The target was a Glyoxalase/Bleomycin resistance/Dioxygenase superfamily protein from Bacillota.

Target sequence: MKGYDNFFLPVGDLKQAGYYYGQMLGLDVKFDFSAKGMLAYRIGREEPAVILKDTSHFPIAQPAIWFLVDDARRKYNELREKGVAFNSEPFAIATGTAVEFEDPFGNRLGITDYIKR

Starting minibinder, 92 residues: GKVFDTFEELKEEALRVLDEGGEDAEDEVVEYIENYAERKGLSPHELSELFTIMLEETGDPDLAIDVIFQYENSKRGDISSFLSAVFIMLSQ

Here is the predicted structure of the unmutated complex.
């Protein structure tokens, strides 16, 4: 793993969650797409954000940790050879390649790279 | 070309131009974004490329224009990390 991409957390009410994260926790908004069901908070000086997903827009959302890797397809193949079970084959996004999996304990994980093809 | 005092004015006109369509609509909005970026001391090509990518990938003019504003407001970071967050969420 090279680092973290971002952290996703589901919330049932984005307005209420905005009060909790913004006012109670004192975090600064990094970007606000709340009309599309996404609200991201800046964590210190680090690039990875905590991104809230509104379950009214994303009903099956669950907490997820996304890792940044140098090459997502190569890492996918390496991890598959070690027995990691992925949810799908890697898929393209505008910034690169992404794929999700679950660890043996039910936690949602992802890997992505920033290699535009 | 047109000059906008606020992002809201730029967005309103850009959406109108894109909704009316026409052969040059996207190029006209790209020019709006590049002129805005230059006045704000930002990279005109970076922002217009961001708009073009978002419009092509989402087909959503409102989102594509809003991404420019949210990227500017983030004030930090790798454009790739920002876009990764948007596209991973939209893929779900």
């Amino acid at each position: 793993m090279k680092g973290y991409d971002n952290f996703f957390l589901p919330v049932g009410d984005l307005k209420q969650a905005g009060y909790y994260y913004g006012q109670m926790l004192g975090l600064d908004v990094k970007f606000d797409f709340s009309a599309k069901g996404m609200l991201a908070y800046r964590i210190g000086r680090e690039e990875p954000a905590v991104i809230l997903k509104d379950t009214s827009h994303f009903p099956i959302a669950q907490p997820a940790i996304w890792f940044l890797v140098d090459d997502a397809r190569r890492k996918y193949n390496e991890l598959r050879e070690k027995g990691v079970a992925f949810n799908s084959e890697p898929f393209a996004i505008a910034t690169g390649t992404a794929v999700e999996f679950e660890d043996p304990f039910g936690n949602r994980l992802g890997i992505t790279d920033y290699i535009k093809r | 070309g047109k000059v906008f005092d606020t992002f809201e004015e730029l967005k309103e006109e850009a959406l109108r131009v894109l909704d009316e369509g026409g052969e040059d609509a996207e190029d006209e909005v790209v020019e709006y974004i590049e002129n805005y970026a230059e006045r704000k001391g930002l990279s005109p090509h970076e922002l217009s490329e961001l708009f073009t990518i978002m419009l092509e990938e989402t087909g959503d003019p409102d989102l594509a224009i809003d991404v420019i504003f949210q990227y500017e407001n983030s004030k930090r970071g790798d454009i790739s990390s920002f876009l990764s967050a948007v596209f991973i969420m939209l893929s779900q």

All structures and binding effects here came from computation, and none was measured.

Round 1 tried S84->H in the binder's helix 5, where serine had hydrogen-bonded to target D5 and rested against Y114. The variant was predicted to grip the target about as firmly as the starting design, so it was not kept. Histidine reached target I93, T95, T112 and Y114, hydrogen-bonding to both threonines and the D113 backbone. Losing the D5 bond, and a backbone bond from binder D78 to target E47, may have offset those gains.

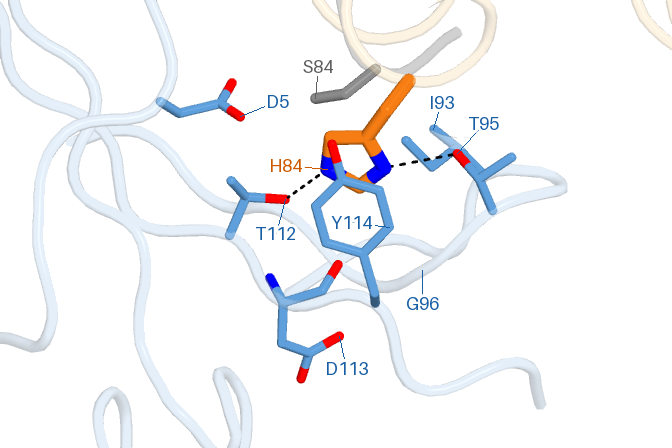
S84->H is shown near target D5, T95, T112 and Y114, with the old side chain gray, the new one orange and target residues blue. Dashes in these pictures mark polar contacts in a single prediction; only those that persist from model to model count as bonds in the text.

Round 2 combined S80->E and S84->L, replacing helix 5 serines that both touched target Y114. Judged against the start, the pair conferred greatly diminished predicted binding. No reliable bound structure emerged, and the effect of the added charge could not be separated from that of the leucine.

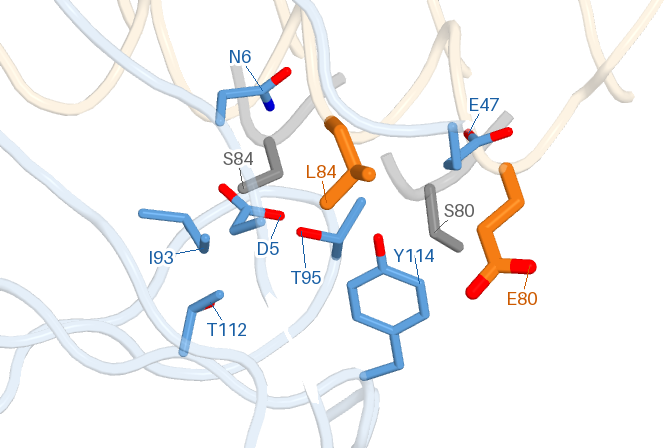
S80->E and S84->L are shown with target D5, E47, T95 and Y114.

Round 3 made V86->A in helix 5, shortening a side chain that lay against target M38. This was predicted to be strongly detrimental to binding. The binder could not be placed with confidence, perhaps because alanine was too short to maintain that hydrophobic contact.

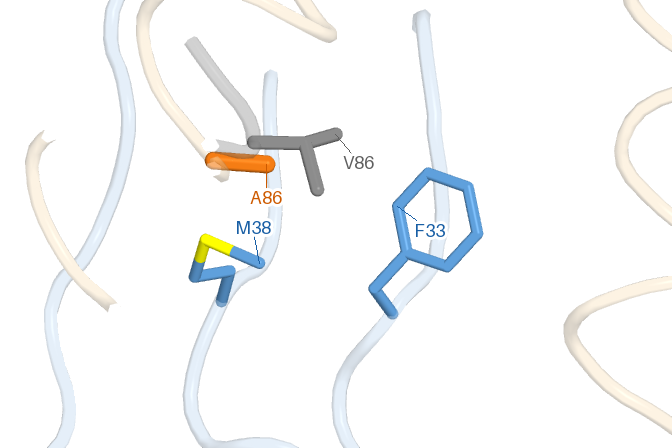
V86->A is shown beside target F33 and M38.

Round 4 tested S81->E, at a helix 5 serine touching target E47 and Y114. In the model, it made the design bind worse. The bound arrangement was uncertain, although repulsion between the new carboxylate and target E47 was a plausible cause.

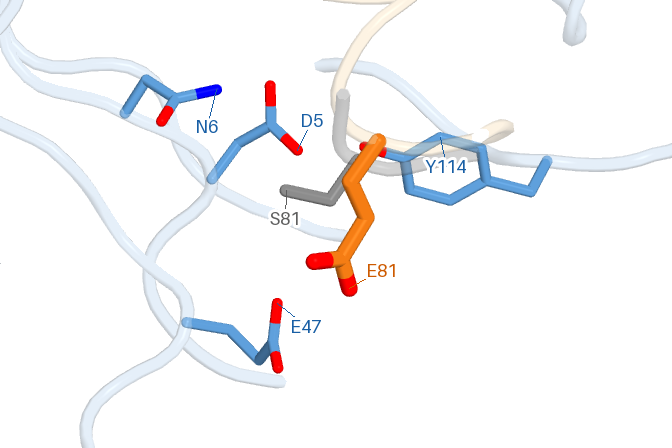
S81->E is shown with target D5, N6, E47 and Y114.

Round 5 moved to helix 4 with L63->K, where leucine had leaned on target F33. Binding-wise, the variant was predicted to be impaired. It gave no dependable complex, but a charged lysine was probably a poorer partner than leucine for that aromatic surface.

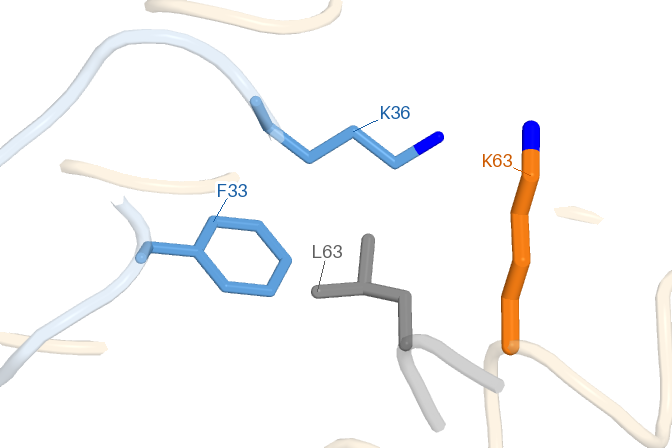
L63->K is shown near target F33 and K36.

Round 6 introduced I88->A in helix 5, where isoleucine had nestled among target F8, W66 and T112. The resulting binder was expected to grip much less firmly than the start. Its position on the target was unresolved. Trimming the side chain likely left a hydrophobic pocket unfilled.

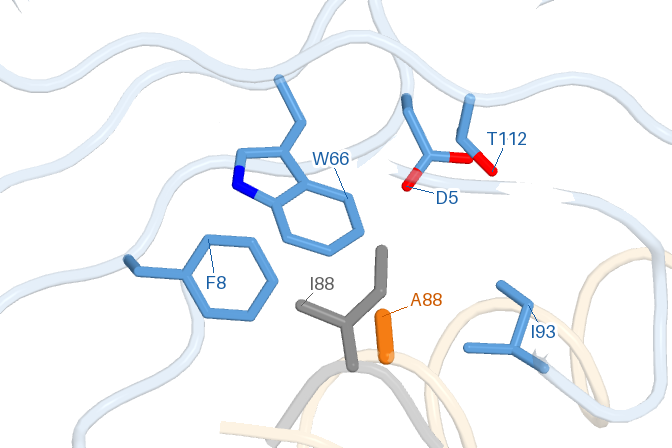
I88->A is shown among target F8, W66, I93 and T112.

Round 7 tried D78->E, at a loop residue whose backbone hydrogen-bonded to target E47. Compared with the start, it conferred diminished computed binding. There was no trustworthy structure to inspect, but with the charge conserved, the extra length may have been the problem.

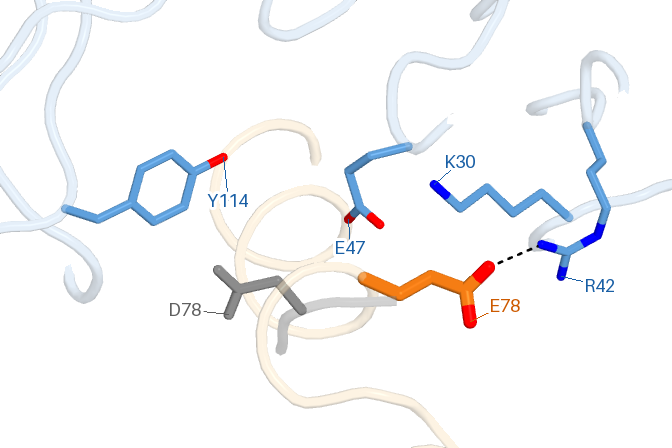
D78->E is shown with target K30, R42, E47 and Y114.

Round 8 paired R76->D with G77->Y, at loop positions that had only grazed target E47. Together they were predicted to be roughly neutral for binding and were not carried forward. Binder Y77 lay against target K30 and F31, while D76 found no lasting partner. The new packing may have added little, or been cancelled by a cost elsewhere in the loop.

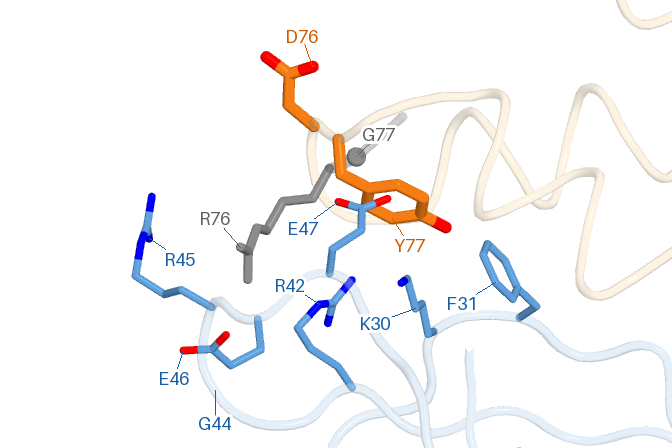
R76->D and G77->Y are shown near target K30, F31, R42 and E47.

Round 9 made L83->Q in helix 5, where leucine had contacted target T95. The prediction was that this made the design bind worse. No convincing binding mode appeared, though polar glutamine may have suited the threonine's methyl group less well.

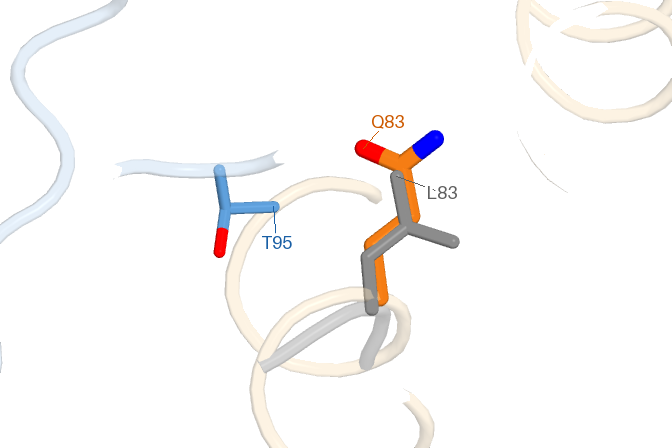
L83->Q is shown beside target T95.

Round 10 tested A85->Y, at a helix 5 alanine in light contact with target N6, F8, F31, M38 and I51. Modelled binding was severely impaired. The complex was poorly defined, and a site with such close neighbours probably had no room for a tyrosine ring.

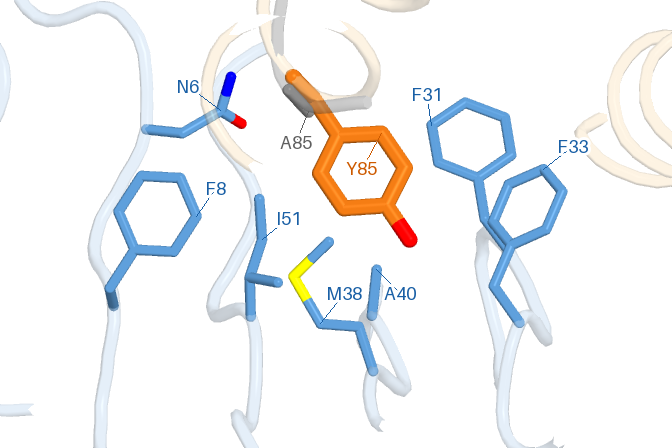
A85->Y is shown among target N6, F8, F31, M38 and I51.

Round 11 tried S81->V, revisiting the serine against target E47 and Y114. This yielded a binder expected to grip about as firmly as the start, so serine stayed. Valine touched the same residues, suggesting that the site tolerated a small uncharged side chain more readily than glutamate.

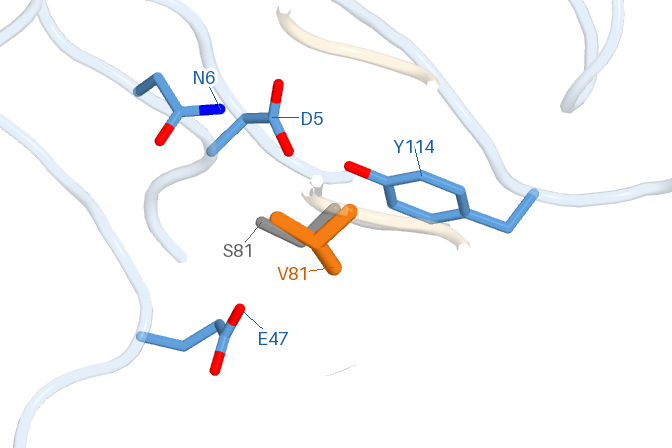
S81->V is shown with target D5, N6, E47 and Y114.

Round 12 introduced D60->Q, at a loop aspartate that formed a salt bridge with target K36. Judged against the start, it conferred weaker predicted binding. The variant had no clear placement, but neutral glutamine could not supply the charge pairing, which likely explained the decline.

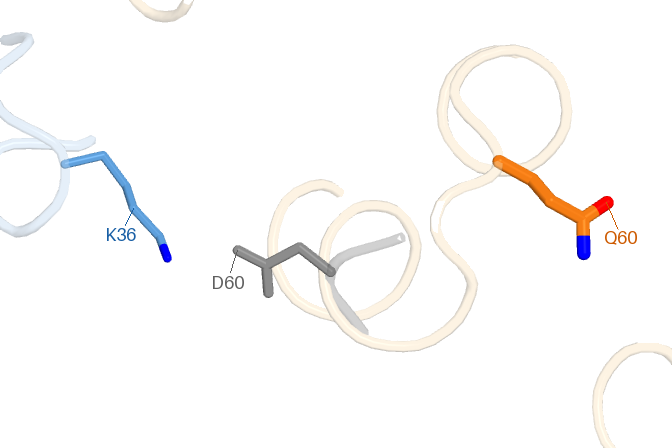
D60->Q is shown near target K36, with the variant laid onto the earlier design's pose.

Round 13 combined V67->S and A85->M. The helix 4 valine had rested on target F33, and the alanine had brushed the patch around target F8 and F31. The combination was computed to be detrimental to binding. No reliable contacts could be read, and either polarity at 67 or crowding at 85 could have been responsible.

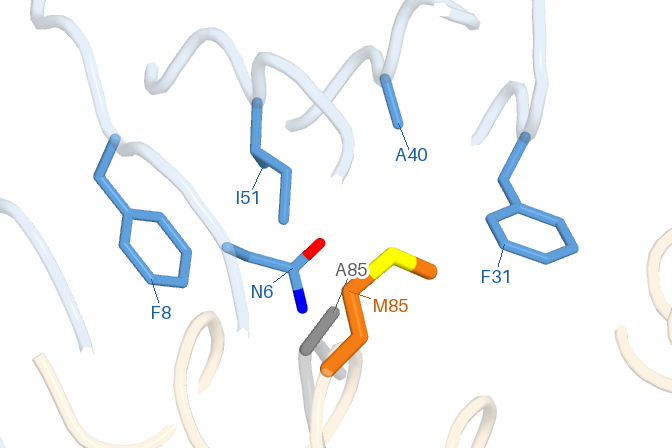
A85->M is shown among target N6, F8, F31 and I51.

Round 14 made S80->N, at the helix 5 serine lying against target Y114. It was predicted to make the design bind better, and this variant became the best design so far. Asparagine still touched Y114 and gained no new partner, so the contacts did not explain the improvement.

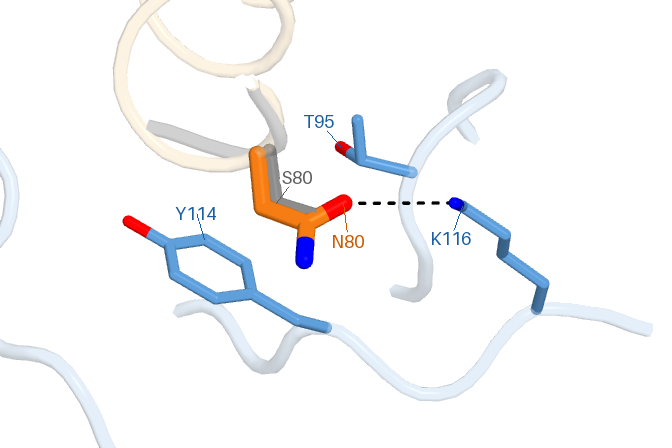
S80->N is shown near target T95, Y114 and K116.

Round 15 added S84->Q to the N80 design, replacing the serine bonded to target D5. Binding-wise, the modelled variant was impaired. Glutamine contacted target I93 and T95 and hydrogen-bonded to T112, Y114 and the D113 backbone. Meanwhile, binder S81 exchanged a backbone bond to target N6 for a bond to E47. The new bonds may not have repaid the lost ones and the cost of immobilising a flexible side chain.

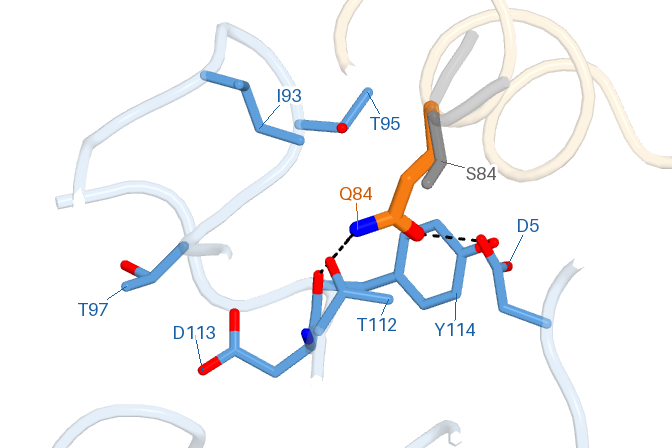
S84->Q is shown with target D5, I93, T95, T112, D113 and Y114.

Round 16 tried V67->A, shrinking the helix 4 residue on target F33. Compared with the best design so far, this binder was predicted to grip more firmly, and A67 was carried forward with N80. Alanine only skimmed F33, so the benefit may have come from giving the ring more room.

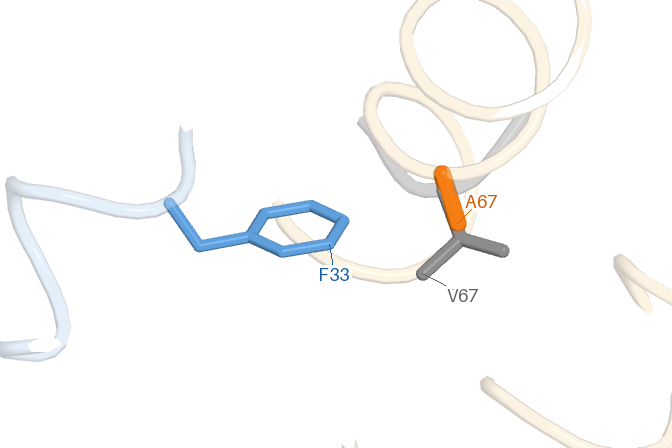
V67->A is shown beside target F33.

Round 17 paired R76->I with S84->H. The loop arginine had no persistent target contact, while the serine bonded to target D5. The pair conferred improved predicted binding over the best design so far, and both were kept. Binder I76 lay against target K30, and H84 fitted among target I93, T95, T112 and Y114, hydrogen-bonding to both threonines. Binder A67, A85 and M89 gained packing with target F33, F31 and I51, respectively. Binder D78 lost its hold on target E47, and binder E49 its salt bridge to target K116. Closer nonpolar packing may have outweighed those losses. Histidine alone had been neutral on the starting design, so neither replacement could take sole credit.

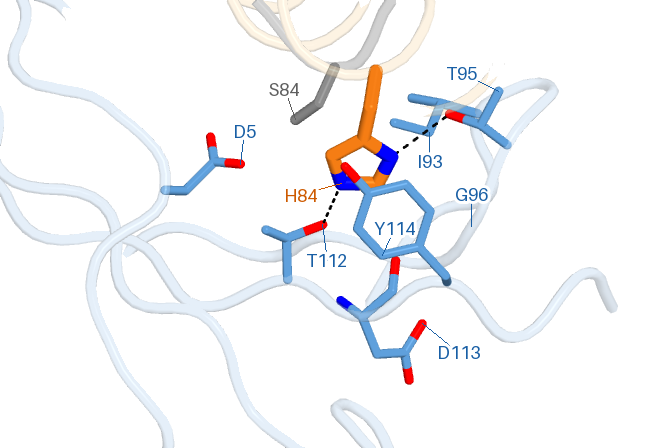
S84->H is shown with target D5, I93, T95, T112 and Y114.

Round 18 made A67->W, at the alanine now settled against target F33. Relative to the best design so far, it was expected to be highly detrimental to binding. Tryptophan still touched F33, and binder S81 and M89 gained contacts with target E47 and F58, respectively. However, binder E57 left target A94, and binder S74 left target K30 and R42. The bulky ring probably shifted the binder on the surface.

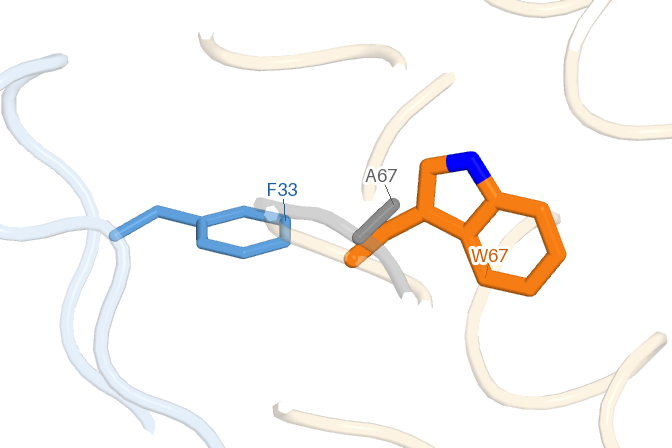
A67->W is shown beside target F33.

Round 19 tested H84->V, replacing the histidine bonded to target T95 and T112. In the prediction, this made the design bind far worse. Valine touched target D5, T95, T112 and Y114 but offered no side-chain hydrogen bonds. Binder V86 and M89 gained some packing, yet binder I88 lost target I93, Q92 lost target W66, and M89 lost its backbone bond to target K53. A branched, nonpolar residue here may have changed how helix 5 was seated.

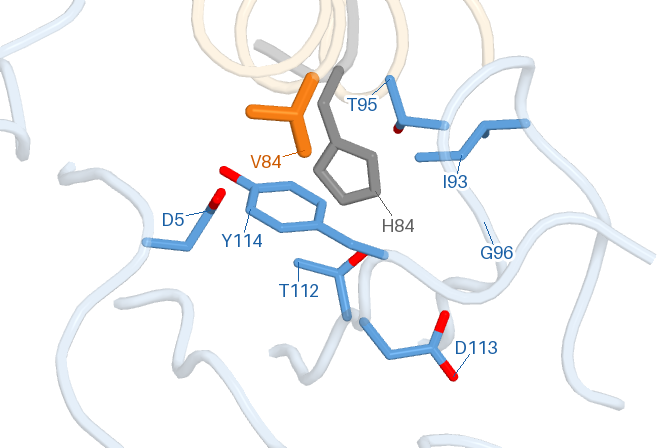
H84->V is shown with target D5, I93, T95, T112 and Y114.

The best design overall came from round 17 and carried V67->A, R76->I, S80->N and S84->H. It was predicted to bind far better than the start, with a confidently modelled interface.

Final sequence: GKVFDTFEELKEEALRVLDEGGEDAEDEVVEYIENYAERKGLSPHELSELFTIMLEETGDPDLAIDAIFQYENSKIGDINSFLHAVFIMLSQ

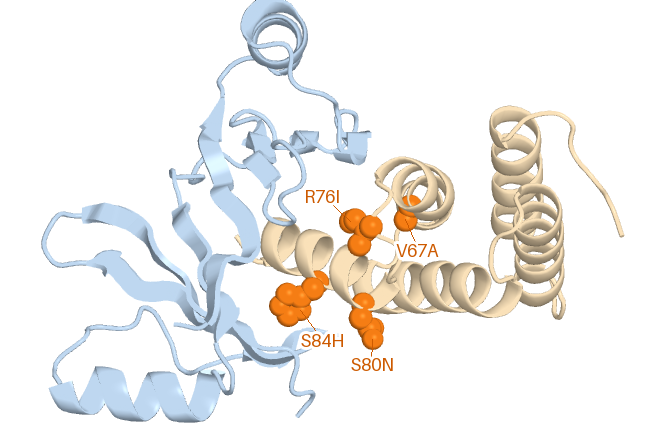
The whole final complex is shown with the target pale blue, the binder pale orange and the side chains that differ from the start as orange spheres.

For this target, the predictions favored a hydrophobic face on binder helices 4 and 5: L63 against target F33, L83 against T95, valine at 86, and I88 against F8 and W66. Shortening V86 or I88, or making L63 or L83 polar, weakened predicted binding. Binder Q70, F82, F87 and M89 also lined the interface but were never varied. Alanine was preferred at binder positions 67 and 85, where large aromatic rings fared very poorly.

Among polar sites, the predictions favored binder D60 opposite target K36, asparagine at 80 and aspartate over glutamate at 78. They preferred a small uncharged residue to an acid at binder position 81, beside target E47. At binder position 84 they favored serine or histidine over glutamine or valine, with the best result when H84 bonded to target T95 and T112 and was accompanied by I76 against target K30.